Target: DUF7674 domain-containing protein from Bacteroidota (possibly a single domain of it).

Target sequence: MNTHQAAADITATLPELTHEVSRSINLQNPFALIRILTRYTQKMVQQHNTAMAEKCMTLIGRIYTKGDLMIKHAVEDVFVFSMDRITISCTLSERNHLVKNIPAPLYRVYLKQVYKSGM

Starting minibinder: MPPKKISTEVRLKAEEMEKKFIEAAGNPKVSFDELENMVDAYLLYLYSNAESLSPEEFEERLKKARIMLEIIEELKKKQ

Predicted structure:
């Protein structure tokens, strides 16, 4: 899954992002593409829209799993790096629910980043 | 010394992008979207040229990209 294919998956899953995704494709930048999804996920969490936030988590997990090396780097450095900020407005229940839905490979990346930056 | 002659131009370009970010972050007329675009361009450059940097230098540059993102978030909190 290259950047163009990841963009197609995002717009098929979240059609409301079509205009923003089109701009990121013009830049041909996978980091900009994943930033769009990161911002939207944060917005859904801030609005306490748990169903949509879960949909976003499932989507990012699929993109990470199927993504090429550049897409995987974008997910790690844009989305996973932002995870504490994404979840800062969660209630304890919401945070636990979202964390449980994080695919294990992504959660390991998150833990590795937290331990590296804390040291 | 594997990185010795691979990457002088890549290193200099990365440093230029870092300087431009700091200058832009200090300019209140530069939007947060523009700052984020600069970080995303920097990340793309680093990963596209990762083989031209030693592993140690790549990690140092990636850490700077993370600091840039933190700077943007601190600026958003202040206004």

All structures and binding outcomes here were computed, and none was measured in an assay.

## Step 1

Following D33N+L44M+E70Q+E73P, the complex was predicted to be about equally stable. In binder helix 2, Met44 kept leucine's contacts with target Asn29 and Phe31 and added Pro30 and Met70. Binder positions 33 and 73 lost their salt bridges to target Arg39 and Arg85, while binder Glu36 gained bridges to target Arg35 and Arg85. Gains and losses may have cancelled, and the starting sequence remained the working design.

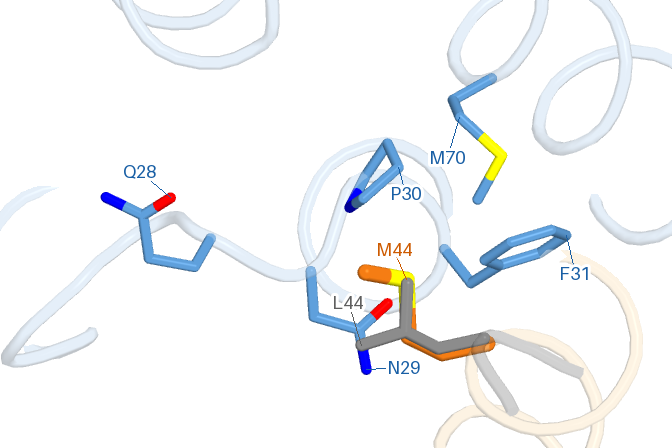
L44M near target Asn29, Pro30, Phe31 and Met70, with the old side chain gray, the new one orange and target residues blue. In every panel, a dashed line is a polar contact in that particular model; some don't hold up in repeat predictions, and the text doesn't count them.

## Step 2

L43F+E70R was predicted to be roughly neutral for binding. Binder Phe43 retained leucine's contact with target Phe31 and also reached Asp77, while binder Arg70, in helix 3, lay against target Phe81 as glutamate had. Neighbouring binder residues lost some packing, possibly offsetting the larger ring. Neither substitution was kept.

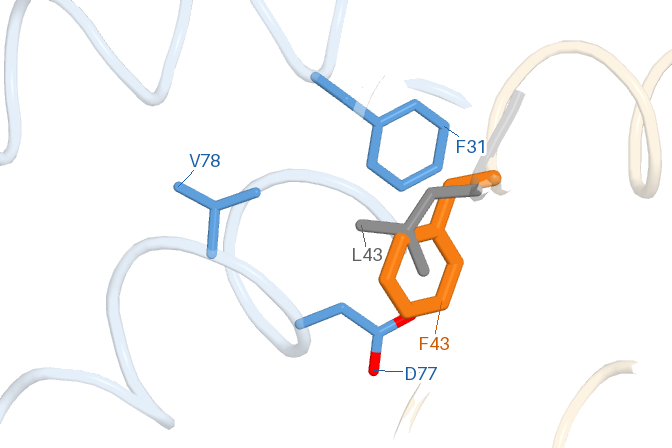
L43F beside target Phe31, Asp77 and Val78.

## Step 3

Variant L69Y+E73N behaved as a weaker binder in the prediction. Binder Tyr69 kept leucine's contact with target Phe81 and hydrogen-bonded to Arg35, but binder Asp40 no longer packed against that arginine. Binder Asn73 replaced a salt bridge to target Arg85 with a hydrogen bond. Crowding near the target's Arg35 may have contributed, and the pair was dropped.

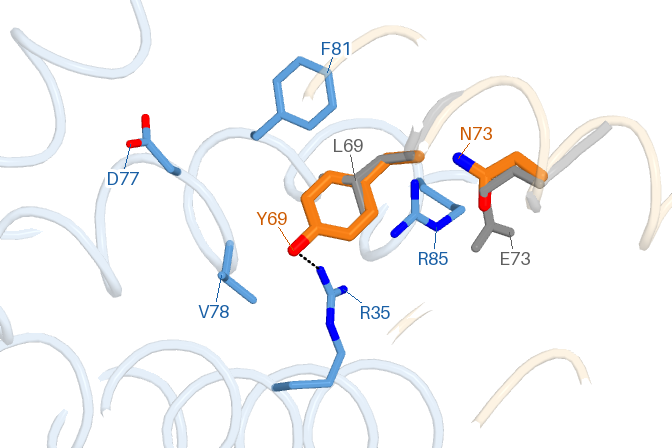
L69Y+E73N among target Arg35, Asp77, Val78, Phe81 and Arg85.

## Step 4

Following E36R+Y47E+R66Q+L69M, the modelled complex was far less stable, with no reliable binding arrangement. Binder Glu36 had paired with target Arg39, and binder Arg66 with target Asp77. Binder Tyr47 had rested against target Phe31, Met70 and His73 and hydrogen-bonded to Asp77. In that geometry, the new residues at 36 and 47 would both face like charges, a plausible source of the loss. The set was discarded.

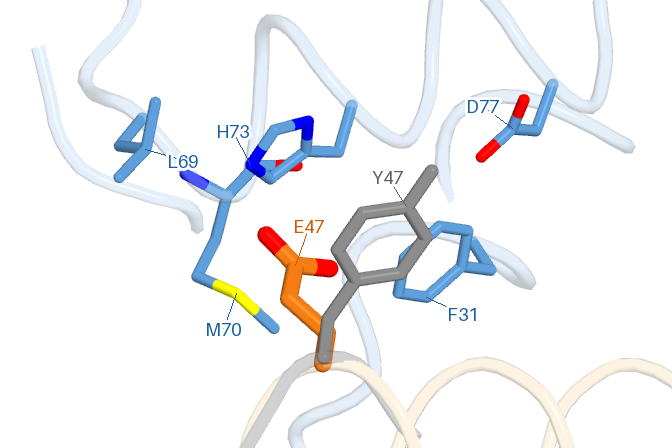
Y47E overlaid on the working design's pose, with target Phe31, Leu69, Met70, His73 and Asp77.

## Step 5

L44I+E73D was predicted to be strongly unfavorable for binding. Binder Ile44 touched only target Phe31, losing leucine's contact with Asn29. Binder Asp73 kept the salt bridge to target Arg85 but no longer packed against it. Isoleucine branches close to the backbone and may have fitted poorly, although this pair could not separate the two effects. Neither was retained.

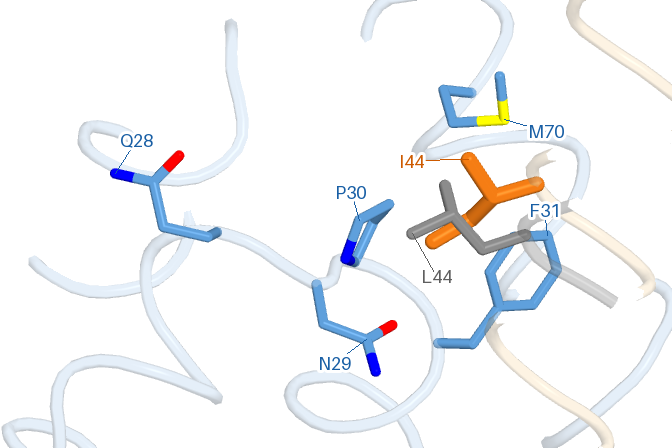
L44I beside target Gln28, Asn29, Pro30, Phe31 and Met70.

## Step 6

Variant L44F+I72V behaved as an improved binder in the model. Where leucine had met target Asn29 and Phe31, binder Phe44 also covered Gln28, Pro30 and Met70. Binder residue 72 had no consistent target contact before or after, so the broad aromatic ring was the likelier contributor, though it was not tested alone. Binder Asp33 and Asn37 also gained hydrogen bonds to target Arg39. Both substitutions entered the working design.

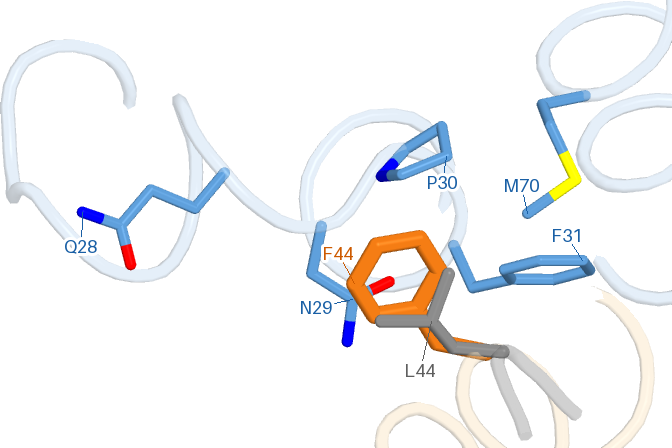
L44F beside target Gln28, Asn29, Pro30, Phe31 and Met70.

## Step 7

Following A41N+I67E, the complex was predicted to be more stable. Binder Ala41 had only grazed target Asn29, whereas the amide-bearing Asn41 hydrogen-bonded to it, and binder Asp40 gave up its backbone hydrogen bond to the same residue. Binder position 67 stayed clear of the target, so contacts could not reveal its contribution. Both substitutions were carried forward.

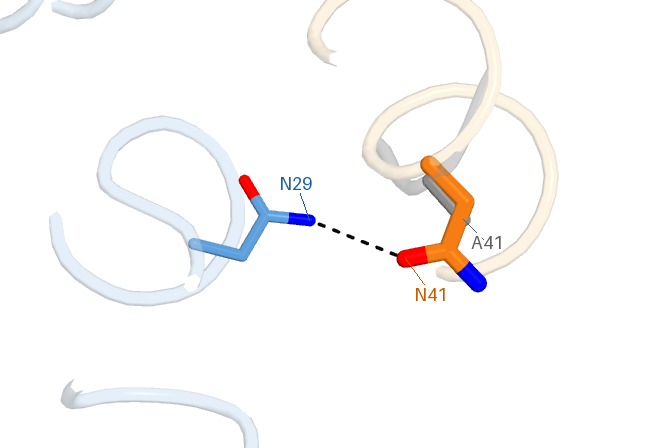
A41N next to target Asn29.

## Step 8

E36D+D40E was computed to be strongly unfavorable for binding, despite preserving both charges. The shorter binder Asp36 formed its salt bridge with target Arg35 instead of Arg39, and binder Asp33 and Asn37 lost their hydrogen bonds to that Arg39. Binder Glu40 kept aspartate's contacts with target Phe31, Ala32 and Arg35. Side-chain length apparently mattered as well as charge, and the working design stood.

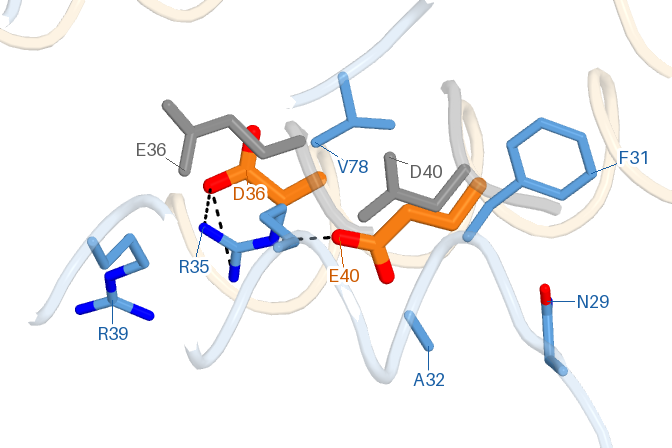
E36D+D40E near target Asn29, Phe31, Ala32, Arg35 and Arg39.

## Step 9

Variant D33S+D40Y+L43Y+L62A was predicted to be a much weaker binder. Binder Ser33 lost aspartate's hold on target Arg39. Binder Tyr40 reached target Val78 but gave up Ala32 and the salt bridge to Arg35. Binder Tyr43 extended to target Asp77, whose bridge to binder Arg66 disappeared, and binder Ala62 lost a marginal contact there. The bulky rings may have disrupted the surrounding polar interactions. Nothing was kept.

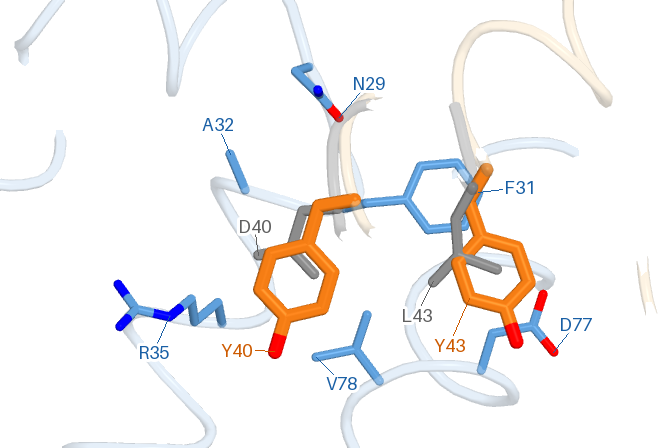
D40Y+L43Y near target Phe31, Ala32, Arg35, Asp77 and Val78.

## Step 10

Following E36W+D40Y+L43Y+F44S, the predicted complex was far less stable and had no dependable pose. The substitutions removed the binder acids that had paired with target Arg39 and Arg35, introduced large aromatic groups along helix 2, and took away the ring covering target Pro30, Phe31 and Met70. Any of these could have contributed, and the variant was set aside.

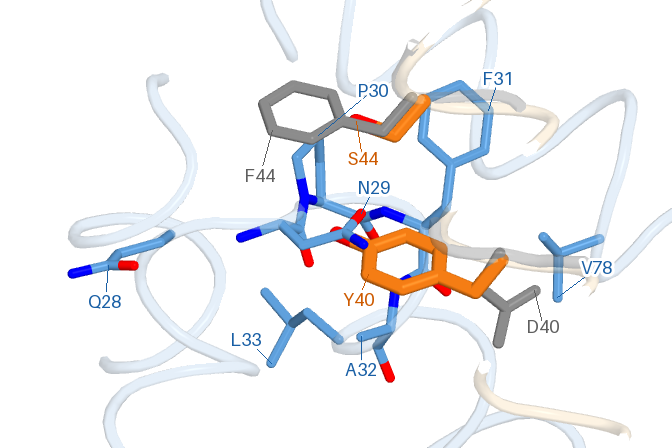
D40Y+F44S overlaid on the working design's pose, near target Asn29, Pro30, Phe31 and Ala32.

## Step 11

E36A+Y47K was strongly unfavorable for predicted binding, again leaving the placement uncertain. Alanine could not reproduce binder Glu36's salt bridge to target Arg39. Lysine might in principle pair with target Asp77, but it lacked the flat surface that binder Tyr47 had presented to target Phe31, Met70 and His73. As in step 4, positions 36 and 47 changed together, so their effects remained entangled. Both substitutions were dropped.

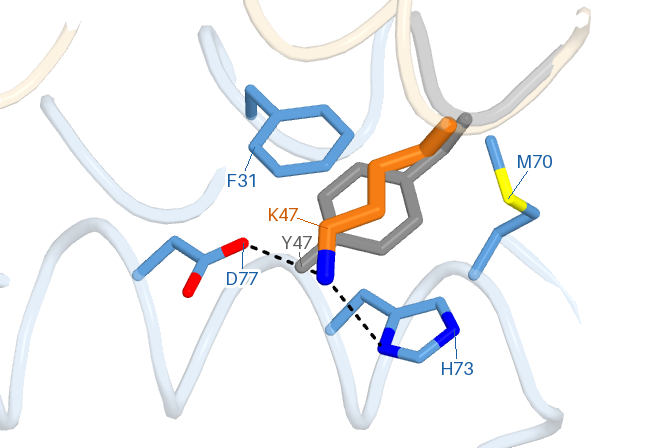
Y47K with target Phe31, Met70, His73 and Asp77.

## Step 12

Variant L43A+E73H behaved as a compromised binder in the calculation. Binder Ala43 still touched target Phe31, though with less nonpolar surface to offer than leucine. Binder His73 lay against target Arg85 without glutamate's salt bridge. Thinner packing, the lost charge or both could explain the decline, and the working design was unchanged.

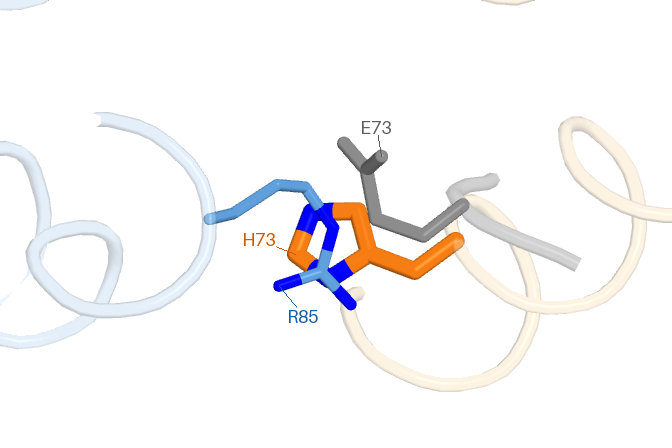
E73H next to target Arg85.

## Step 13

Following D40Q+L43R+E70Y+E73Y, the complex was computed to be far less stable. Binder Gln40 and Tyr73 stayed against target Arg35 and Arg85, respectively, but could not form salt bridges. Binder Arg43 placed a charged side chain beside target Phe31 and Asp77, and binder Tyr70 packed on target Phe81. Hydrogen bonds to target Arg39 also vanished. Removing acids and adding a base probably suited this arginine-rich surface poorly. The set was not adopted.

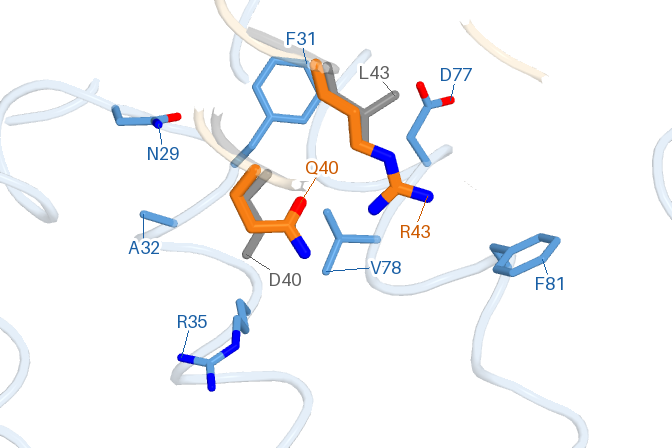
D40Q+L43R near target Phe31, Ala32, Arg35, Asp77 and Phe81.

## Step 14

D33E+F44V+Y47H+E73M was predicted to be strongly unfavorable for binding. Binder Val44 retained only target Phe31 from the patch that phenylalanine had covered, while binder His47 preserved most of tyrosine's contacts, including the hydrogen bond to target Asp77. Binder Glu33 turned from target Arg39 to Arg23, and binder Met73 lacked the bridge to target Arg85. The reduced coverage at 44 echoed step 5, without being isolated. None was carried forward.

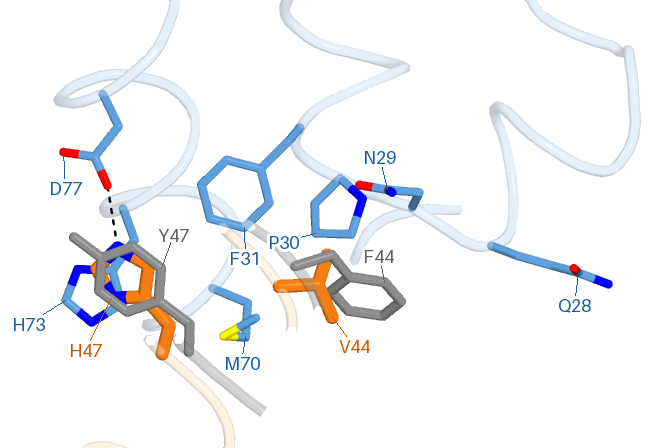
F44V+Y47H near target Asn29, Pro30, Phe31, Met70, His73 and Asp77.

## Step 15

Variant E36D+L43H was modelled as a weaker binder. Binder Asp36 bridged to both target Arg35 and Arg39, but binder Asp33 lost its interactions with the latter. Binder His43 offered target Phe31 a more polar partner than leucine. The decline was smaller than in step 8, which shared E36D, suggesting that D40E had been costlier than L43H. The pair was discarded.

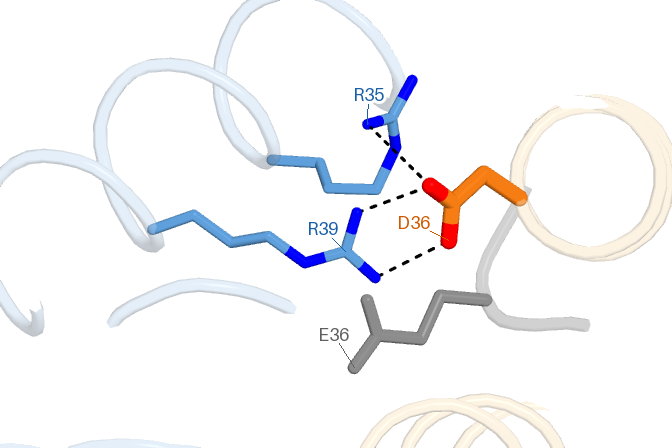
E36D with target Arg35 and Arg39.

## Step 16

Following L43Q+F44L, the predicted complex was about equally stable. Binder Gln43 maintained contact with target Phe31, and binder Leu44 kept target Asn29 and Phe31 while losing Pro30 and Met70. The contacts did not explain why this cost so little, and the result tempered the case for phenylalanine from step 6. The working design retained Leu43 and Phe44.

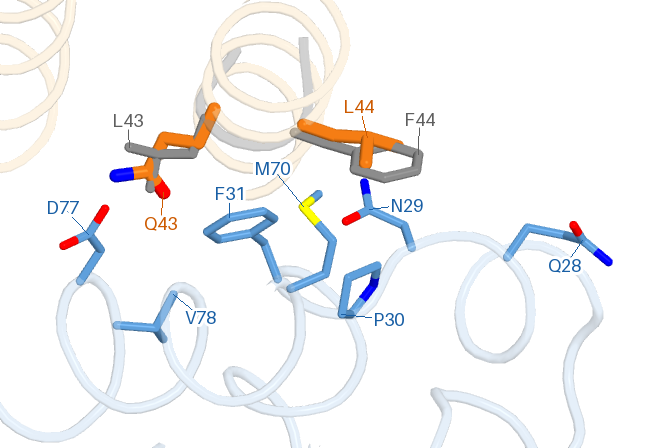
L43Q+F44L near target Asn29, Pro30, Phe31, Met70 and Asp77.

## Step 17

N41A+F44I+E73D+K77D was expected to be strongly unfavorable for binding. Binder Ala41 lost the hydrogen bond to target Asn29, and binder Ile44 again touched only target Phe31. Binder Asp73 kept its bridge to target Arg85, while binder residue 77 remained off the interface. A poorer grip around the target's Asn29 loop was a plausible cause, and the variant was dropped.

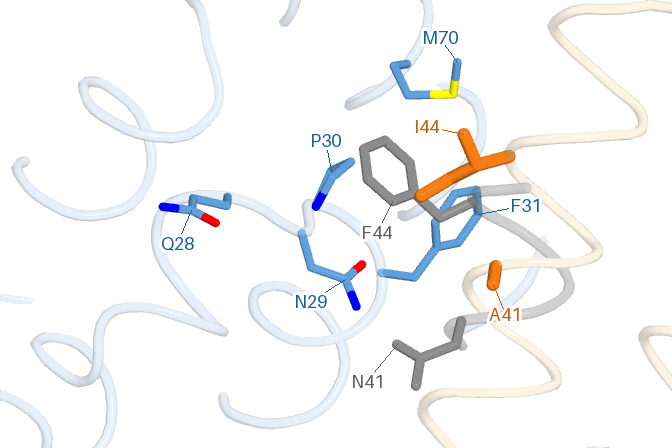
N41A+F44I beside target Gln28, Asn29, Pro30, Phe31 and Met70.

## Step 18

Variant D40A+R66K+L69I+E73D behaved as an improved binder in the prediction. Binder Ala40 gave up the salt bridge to target Arg35 but stayed against Phe31 and Ala32 and formed a backbone hydrogen bond to Asn29. Binder Asp73 and Glu36 took up target Arg35, with Asp73 still bridging to target Arg85, although binder Asp33 left target Arg39. Binder Lys66 preserved arginine's pairing with target Asp77, and binder Ile69 added target Val78 to its Phe81 contact.

A smaller residue at 40 may have allowed a closer fit, but no substitution was isolated. The presence of E73D here pointed toward Ile44 as the liability in steps 5 and 17. All four substitutions joined the working design.

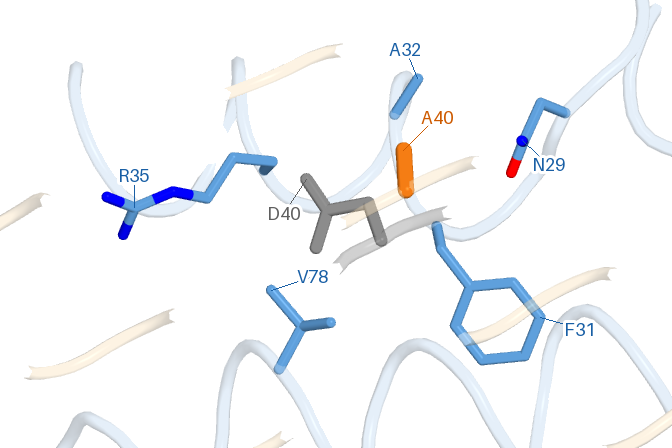
D40A near target Asn29, Phe31, Ala32, Arg35 and Val78.

## Step 19

Following D33S+A40Q+L43M+K66M, the modelled complex was far less stable. Binder Ser33 lost the salt bridge that aspartate now made with target Arg23, and binder Met66 lost lysine's bridge to target Asp77. Binder Met43 still met target Phe31. Binder Gln40 reached target Arg35, but binder Leu62 and Ile69 lost contact with target Asp77 and Val78, respectively. Lost charge pairs and renewed bulk at 40 were both plausible causes. The set was rejected.

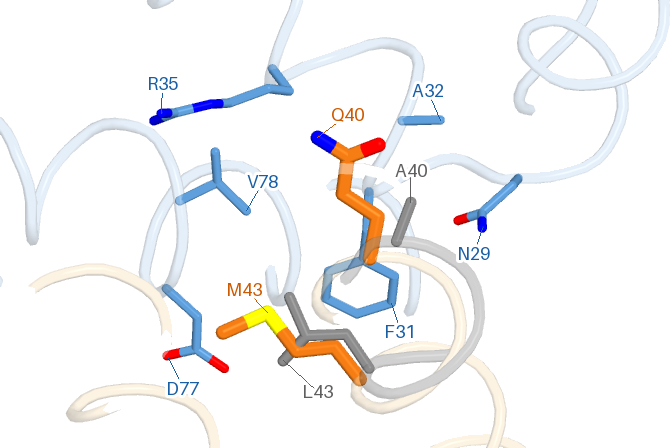
A40Q+L43M near target Asn29, Phe31, Ala32, Arg35 and Asp77.

## The final design

The best design came from step 18 and carried D40A+A41N+L44F+R66K+I67E+L69I+I72V+E73D. It was predicted to bind far better than the starting sequence, with a confidently modelled interface.

Final sequence: MPPKKISTEVRLKAEEMEKKFIEAAGNPKVSFDELENMVANYLFYLYSNAESLSPEEFEERLKKAKEMIEIVDELKKKQ

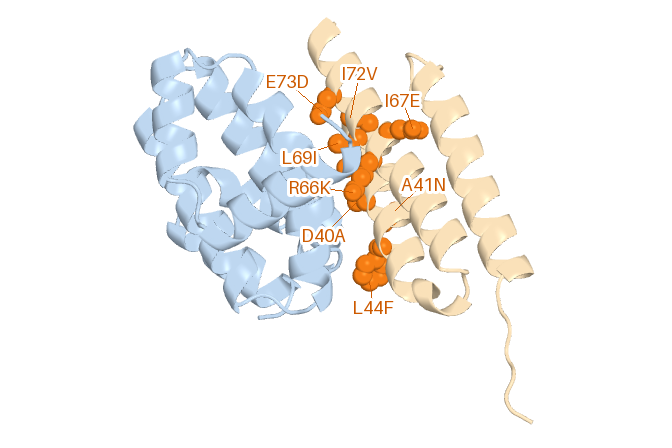
The whole final complex, with the target pale blue, the binder pale orange and side chains that differ from the start as orange spheres.

## What the target wants

The predictions favored a binder helix 2 that covered the target's Phe31 patch with Tyr47, Phe44 and Leu43. Leucine and methionine also appeared tolerable at 44, as did phenylalanine and glutamine at 43. Binder position 40 was best served by alanine within the final combination, alongside an Asn41 hydrogen bond to target Asn29.

Around that core, the predictions favored acids facing the target's arginines: glutamate at binder position 36, aspartate at 33, and aspartate or glutamate at 73. On helix 3, they favored lysine or arginine at 66 opposite target Asp77, and isoleucine or leucine at 69 against target Phe81.

The changes to avoid, by these predictions, were replacing binder Glu36 or Tyr47, placing isoleucine, valine or serine at 44, and putting anything larger than aspartate at 40. Every substitution was tested in combination, so these preferences remained inferences about individual positions.